Substitutions in a minibinder against a BrnT family toxin

The starting design is an 88-residue minibinder that sits with its first and fourth helices against a bacterial BrnT family toxin. All structures and binding effects described here are computed, not measured.

Target sequence: MDVYFVLNGVTFVWNEEKAWINPSNHDGVTFQQATEAFFDPFLVVVDASRNDEQRDAVIGLDRRWNLLYVVYIERENDIIRIISARKATRKEREYYES

Starting design: DKYAMAFKILKGLAKRVDGKAVSLVEEQARVVAANEDKVEEALEILIRNLEELAKEYAGDPEKSRNVQTVIDLAKQYAERVRERLARQ

In silico complex, binder last:
Amino acid sequence: MDVYFVLNGVTFVWNEEKAWINPSNHDGVTFQQATEAFFDPFLVVVDASRNDEQRDAVIGLDRRWNLLYVVYIERENDIIRIISARKATRKEREYYES
Amino acid sequence: DKYAMAFKILKGLAKRVDGKAVSLVEEQARVVAANEDKVEEALEILIRNLEELAKEYAGDPEKSRNVQTVIDLAKQYAERVRERLARQ
Repeated sequence: MDVYFVLNGVTFVWNEEKAWINPSNHDGVTFQQATEAFFDPFLVVVDASRNDEQRDAVIGLDRRWNLLYVVYIERENDIIRIISARKATRKEREYYES
Repeated sequence: DKYAMAFKILKGLAKRVDGKAVSLVEEQARVVAANEDKVEEALEILIRNLEELAKEYAGDPEKSRNVQTVIDLAKQYAERVRERLARQ
């Protein structure tokens, strides 16, 4: 089942089951938290394509200054589908800061 | 440029308003793409221009709401930019 969530006028969507599982797999990171990274004006976008699926990821800070890596797909009507979210690795942080 | 995604999001929201709002966002996006050091000034100019434009929508609740959403996000971006610069 898809969950719709609005932050700063931007609509996000995600699979409810994937969102429920994500914190247990990724140090407590939630999809609600992940939406905040999209509003870091210093965010970077990287290729996150997998298994022949075109995907991107945002590396950006949430409201509490945690640096996140958020895999997403853009949908029609400027909707952002969140696929997965985790804390950035050291290399990803170095890239964000470079 | 490092602010490209921020202006892409602002542009997406501005599309809900009208082409004038989109043009205002695009103008400042081009300024910042040419010189990233101008991002704070560009956001301030954008906010002022959108606030002036918003006066034209007093009789249109949907456009008023939508332009205010763009203004509010631009203000958030400006605040975060100022905070980052103050830490340096």

On helix 1 of the binder, Met5 rests against target Leu43 and Val45, Lys8 forms a salt bridge with target Glu74, and Leu13 and Arg16 meet target Gly9. On helix 4, Leu73 lies against target Asn8 and Phe39, and Arg87 reaches target Trp65. Binder Tyr77, Arg80, Val81 and Arg84, together with Tyr3 near the N-terminus, cover a largely nonpolar patch formed by target Phe39, Pro41 and Phe42. Each variant is compared with the working design, the best sequence up to that point.

(1) Upon T69S, the complex is predicted to form far less readily. Binder Thr69, on helix 4, only grazes the target loop at Asn8 and Gly9, yet with serine the binder cannot be placed reliably. So light a contact does not explain so large an effect, although the lost methyl group may help seat the helix. Thr69 is retained.

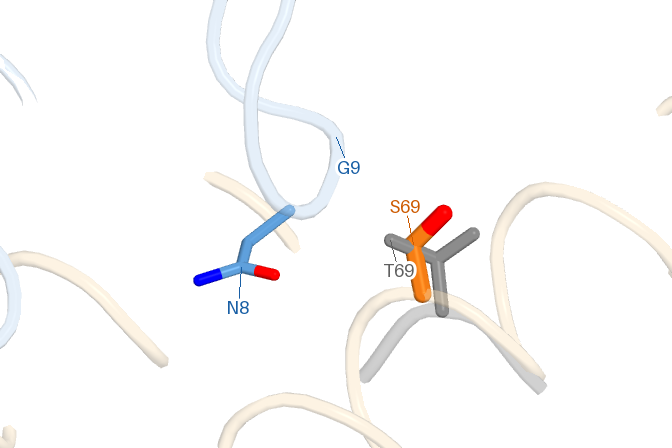
T69S beside target Asn8 and Gly9, with the old side chain gray, the new one orange and target residues blue. Here and below, any dashes link polar atoms that lie close in one sampled model; the discussion ignores those that don't recur across predictions.

(2) The expectation for Q76S is that it weakens binding. Binder Gln76, on helix 4, makes marginal contact with target Asn8, and the shorter serine has no lasting contact. Binder Tyr3 also slips off target Pro41. Glutamine may contribute through its reach or its greater preference for helices, and it stays.

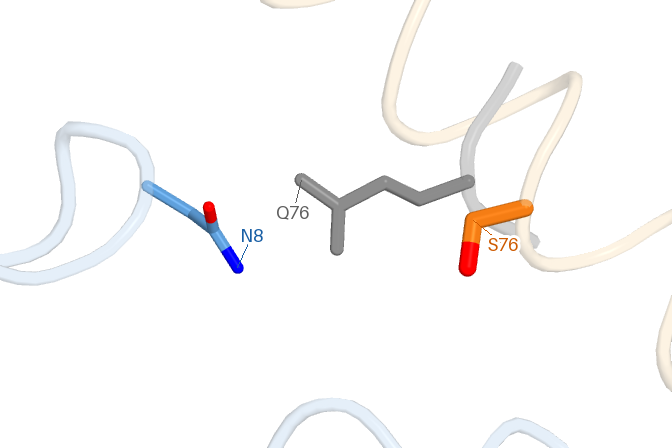
Q76S shown with target Asn8.

(3) Predicted affinity for L73I shows a steep decline from the working design. Binder Leu73 fits against target Asn8 and Phe39, whereas the isoleucine variant has no dependable bound arrangement. The two side chains are equal in size and similarly nonpolar, which suggests that shape matters: branching next to the backbone may spoil the fit of helix 4. Leu73 is kept.

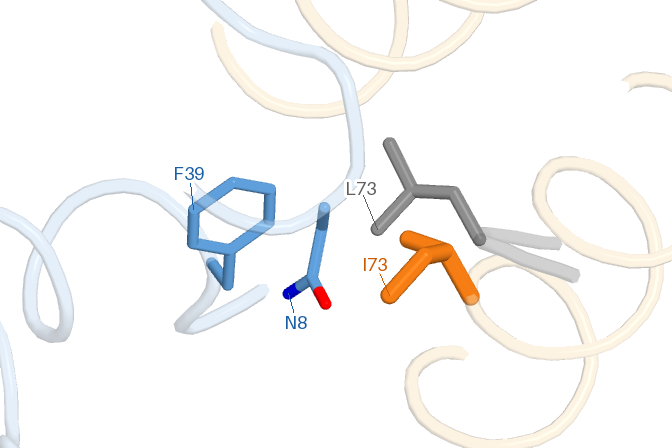
L73I with target Asn8 and Phe39.

(4) Modelled engagement of the target by the G12M variant intensifies. Binder Gly12, on helix 1, scarcely reaches target Asp78, while methionine lies against it. Binder Ala6 gains contact with target Pro41 as binder Tyr3 and Val81 lose it, and binder Leu13 now meets target Val10. Methionine probably fills space left empty by glycine and may also steady the helix. G12M enters the working design.

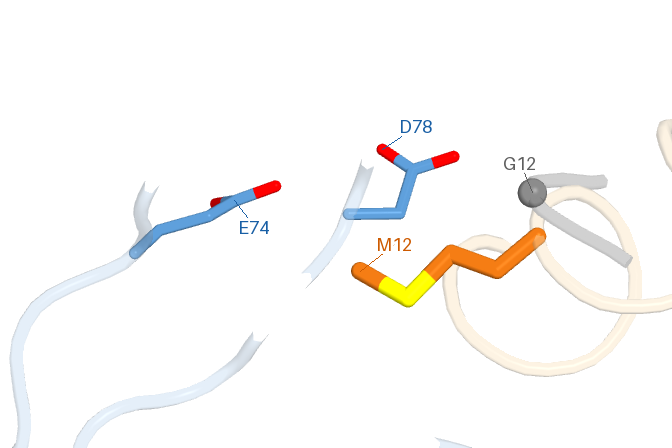
G12M near target Glu74 and Asp78.

(5) Following K8I, computed binding is greatly reduced. Binder Lys8 pairs its positive charge with Glu74 on a target strand. Isoleucine, shorter and uncharged, cannot form this salt bridge and finds no stable contact in its place. The charge pair therefore appears to be an important anchor for helix 1, and Lys8 remains.

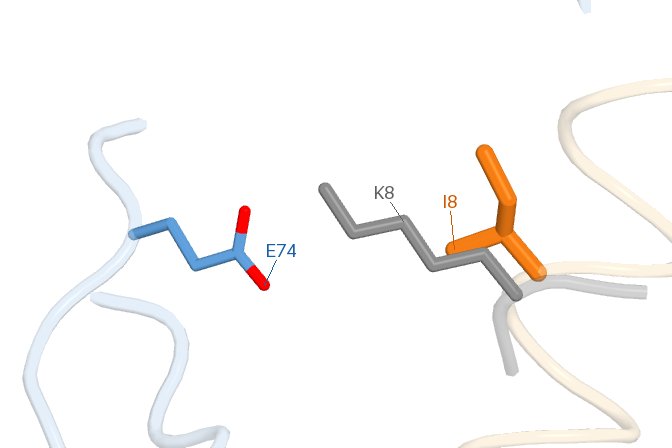
K8I opposite target Glu74.

(6) Upon R80I, the complex is predicted to form more readily. In the working design, Arg80 on helix 4 forms a salt bridge with target Asp40 and touches target Pro41. Isoleucine gives up the bridge but covers both Pro41 and Phe42, and binder Val81 returns to that proline. Nonpolar packing seems to suit this loop better than a charge does, even though binder Met5 and Ile9 lose contact with target Val45 and Phe39, respectively. R80I is carried forward.

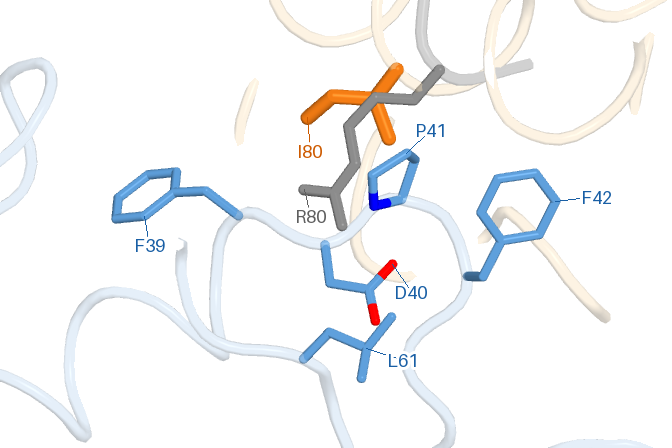
R80I among target Phe39, Asp40, Pro41, Phe42 and Leu61.

(7) Y3V is expected to weaken binding. Tyr3, in the binder's N-terminal loop, leans on target Phe42. Valine keeps that contact and adds packing and a backbone hydrogen bond with target Pro41. Binder Ile9, Met12 and Glu83 also gain contacts, but the salt bridge from binder Lys15 to target Asp78 disappears. That loss, or removal of the aromatic ring, may outweigh the gains. Tyr3 stays.

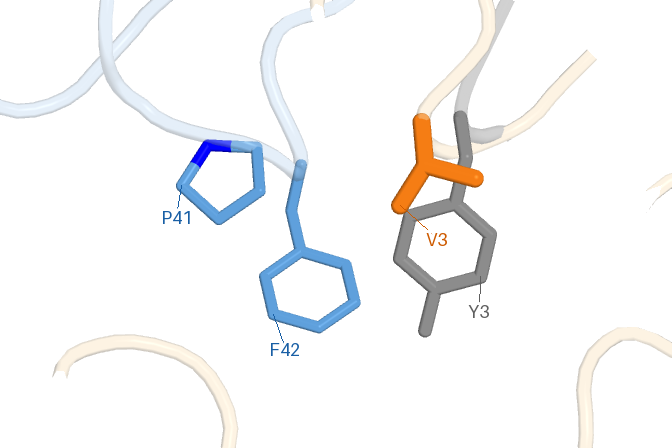
Y3V next to target Pro41 and Phe42.

(8) Predicted affinity for R87V shows essentially no departure from the working design. Binder Arg87, at the end of helix 4, by now only brushes target Trp65. Valine makes no persistent contact, while binder Met5 regains target Val45. The position appears peripheral, and the substitution is not adopted.

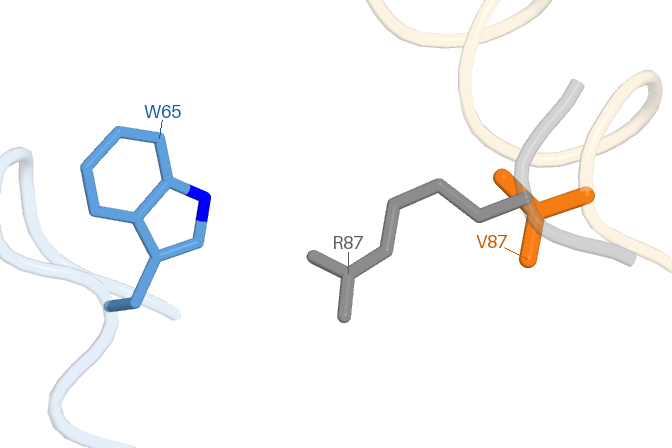
R87V shown with target Trp65.

(9) Modelled engagement of the target by the Y3M variant wanes. Methionine exchanges the binder loop's contact with target Phe42 for packing and a backbone hydrogen bond at target Pro41. Binder Ile9 gains target Phe39, but binder Ala6 leaves the proline and binder Lys15 again loses its bridge to target Asp78. Both replacements of Tyr3 thus suggest that its ring supports a better overall seating, and tyrosine is retained.

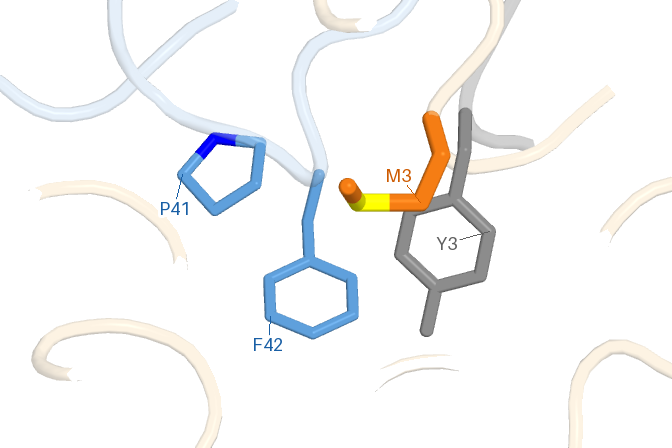
Y3M beside target Pro41 and Phe42.

(10) Following R84K, computed binding is reduced. Binder Arg84, on helix 4, lies along target Phe42 and forms a hydrogen bond with target Tyr96. Lysine preserves the charge and the packing but not the hydrogen bond, which probably depends on arginine's longer reach and broad guanidinium group. Renewed contact between binder Met5 and target Val45 does not compensate, so Arg84 remains.

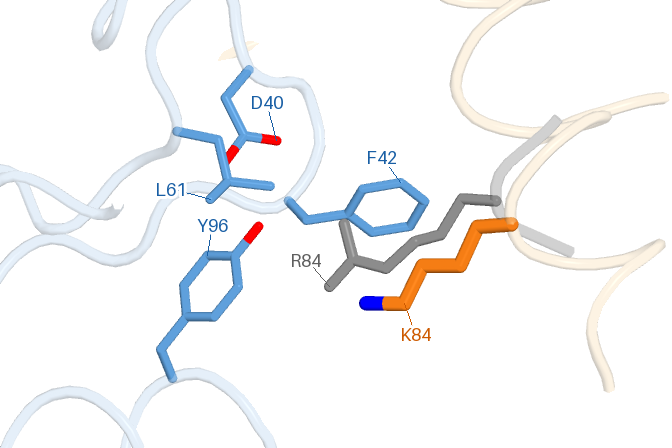
R84K with target Asp40, Phe42, Leu61 and Tyr96.

(11) Upon L13Y, the complex is predicted to form far less readily. Binder Leu13, on helix 1, sits against target Gly9, and with tyrosine no credible binding geometry emerges. Because glycine has no side chain, this position faces the target backbone directly, where a bulky ring probably lacks room. The variant is set aside.

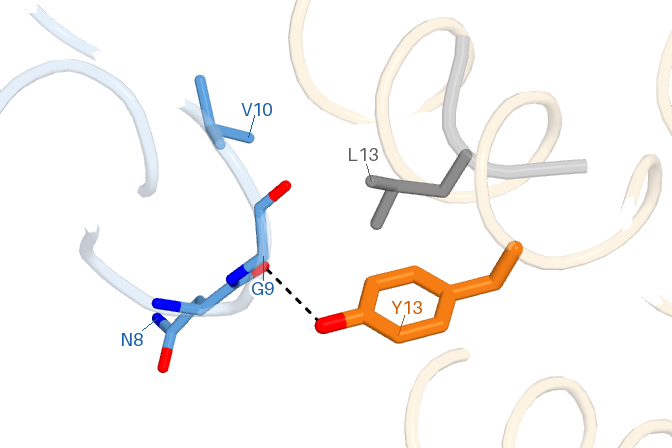
L13Y at target Asn8, Gly9 and Val10.

(12) The expectation for L13A is that it strengthens binding. Alanine keeps the contact that leucine makes with target Gly9. Along the same helix, binder Met5, Ile9 and Met12 gain contacts with target Val45, Phe39 and Val10, respectively. Taken with the tyrosine result, this suggests that a small side chain lets helix 1 settle more fully onto the target. L13A joins the working design.

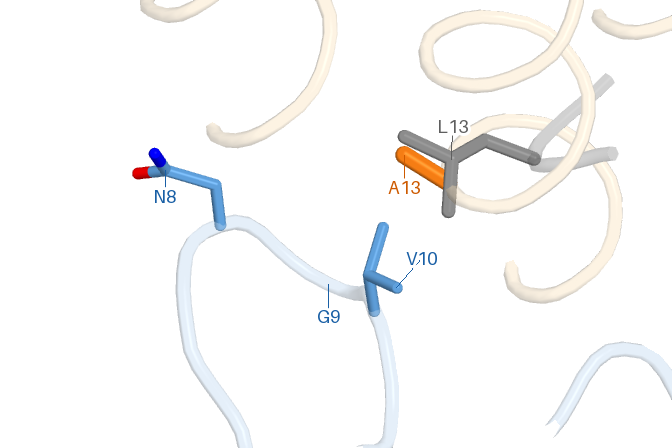
L13A at target Asn8, Gly9 and Val10.

(13) Predicted affinity for M12R declines from that of the working design. Binder Met12 nestles against target Val10, Asp78 and Ile80. Arginine keeps these contacts and adds a salt bridge to target Glu74 and a hydrogen bond to the Asp78 backbone, while binder Arg16 gains target Val6. The contacts alone do not explain the decline; placing a charge in a partly nonpolar site may be costly. Met12 is kept.

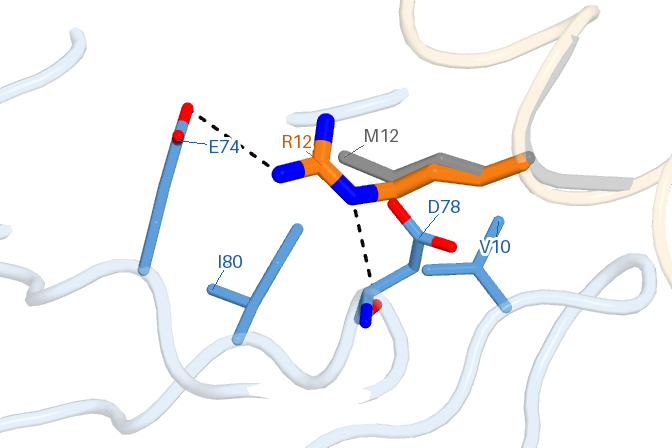
M12R among target Val10, Glu74, Asp78 and Ile80.

(14) Modelled engagement of the target by the I9R variant wanes. Binder Ile9, on helix 1, touches both Phe38 and Phe39 on a target helix, whereas arginine holds only Phe39. A compact hydrocarbon side chain probably matches this aromatic surface better than a flexible, charged one. Ile9 stays.

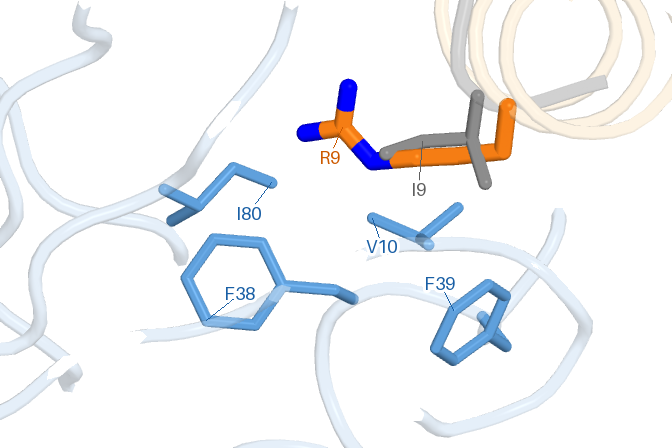
I9R with target Val10, Phe38, Phe39 and Ile80.

(15) Following R65E, computed binding is essentially unaltered. Neither arginine nor glutamate at this helix 4 position makes sustained contact with the target, which probably explains why charge reversal is tolerated. Binder Arg16 picks up target Val6 without evident benefit, and the working design keeps Arg65.

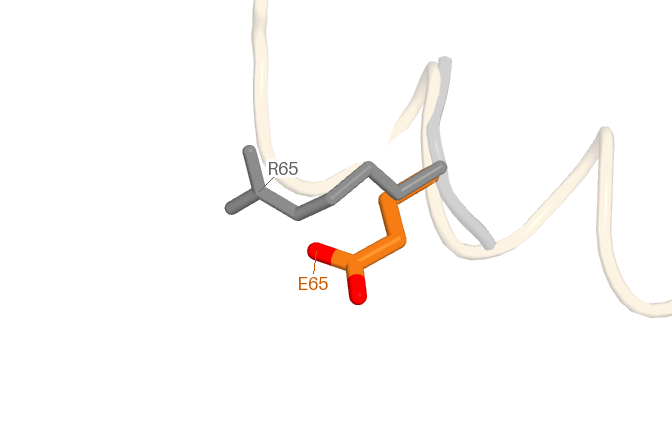
R65E, with no target residue near enough to be drawn.

(16) Upon Y77F, the complex is predicted to form about as readily. Phenylalanine on helix 4 covers target Phe39 and Pro41 just as tyrosine does. The ring therefore seems to supply the useful contact, with little contribution from the hydroxyl group. Tyr77 is left in place.

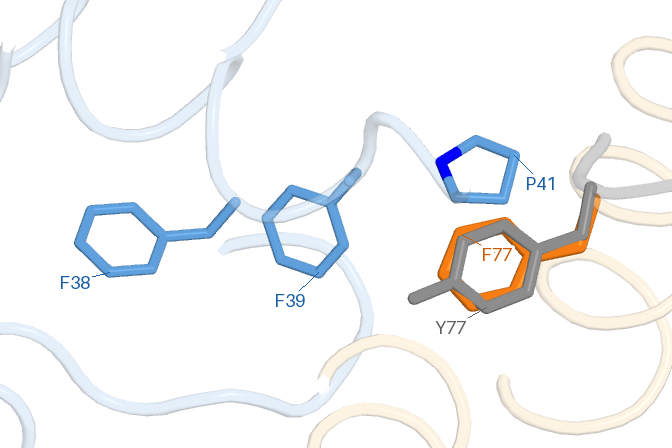
Y77F beside target Phe38, Phe39 and Pro41.

The best design overall carries G12M, L13A and R80I. It is predicted to bind far better than the starting design, and its interface is modelled with confidence.

Final design: DKYAMAFKILKMAAKRVDGKAVSLVEEQARVVAANEDKVEEALEILIRNLEELAKEYAGDPEKSRNVQTVIDLAKQYAEIVRERLARQ

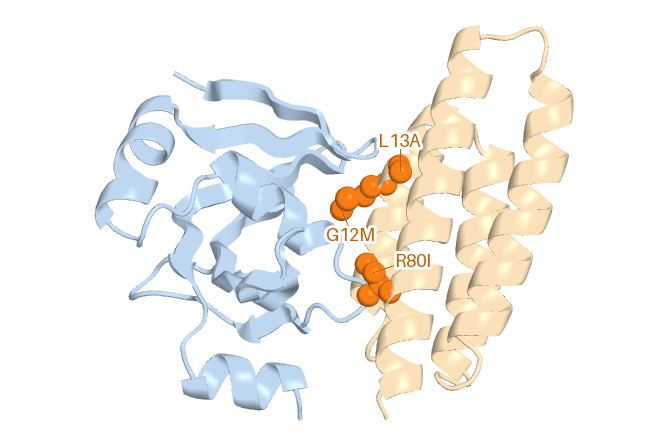
The final complex, with the target pale blue, the binder pale orange and side chains that differ from the start as orange spheres.

Against this target, the predictions favor closely fitted nonpolar contacts supported by specific polar ones. On binder helix 1, they favor lysine at position 8 opposite target Glu74, a nonpolar side chain at 9 against target Phe38 and Phe39, methionine at 12 against target Val10, Asp78 and Ile80, and a small residue at 13 facing target Gly9. On helix 4, they favor Thr69, Leu73 and Gln76 near target Asn8, an aromatic ring at 77, isoleucine at 80 over target Pro41 and Phe42, and arginine at 84 reaching target Tyr96. Tyrosine is the preferred residue among those tried at binder position 3, while positions 65 and 87 tolerate the substitutions tested.

In the binder, the predictions disfavor bulk at 13, arginine at 9 or 12, isoleucine at 8 or 73, and serine at 69 or 76. Added hydrogen bonds and salt bridges do not by themselves improve predicted binding, which appears to depend more on how well each side chain suits the surface it faces.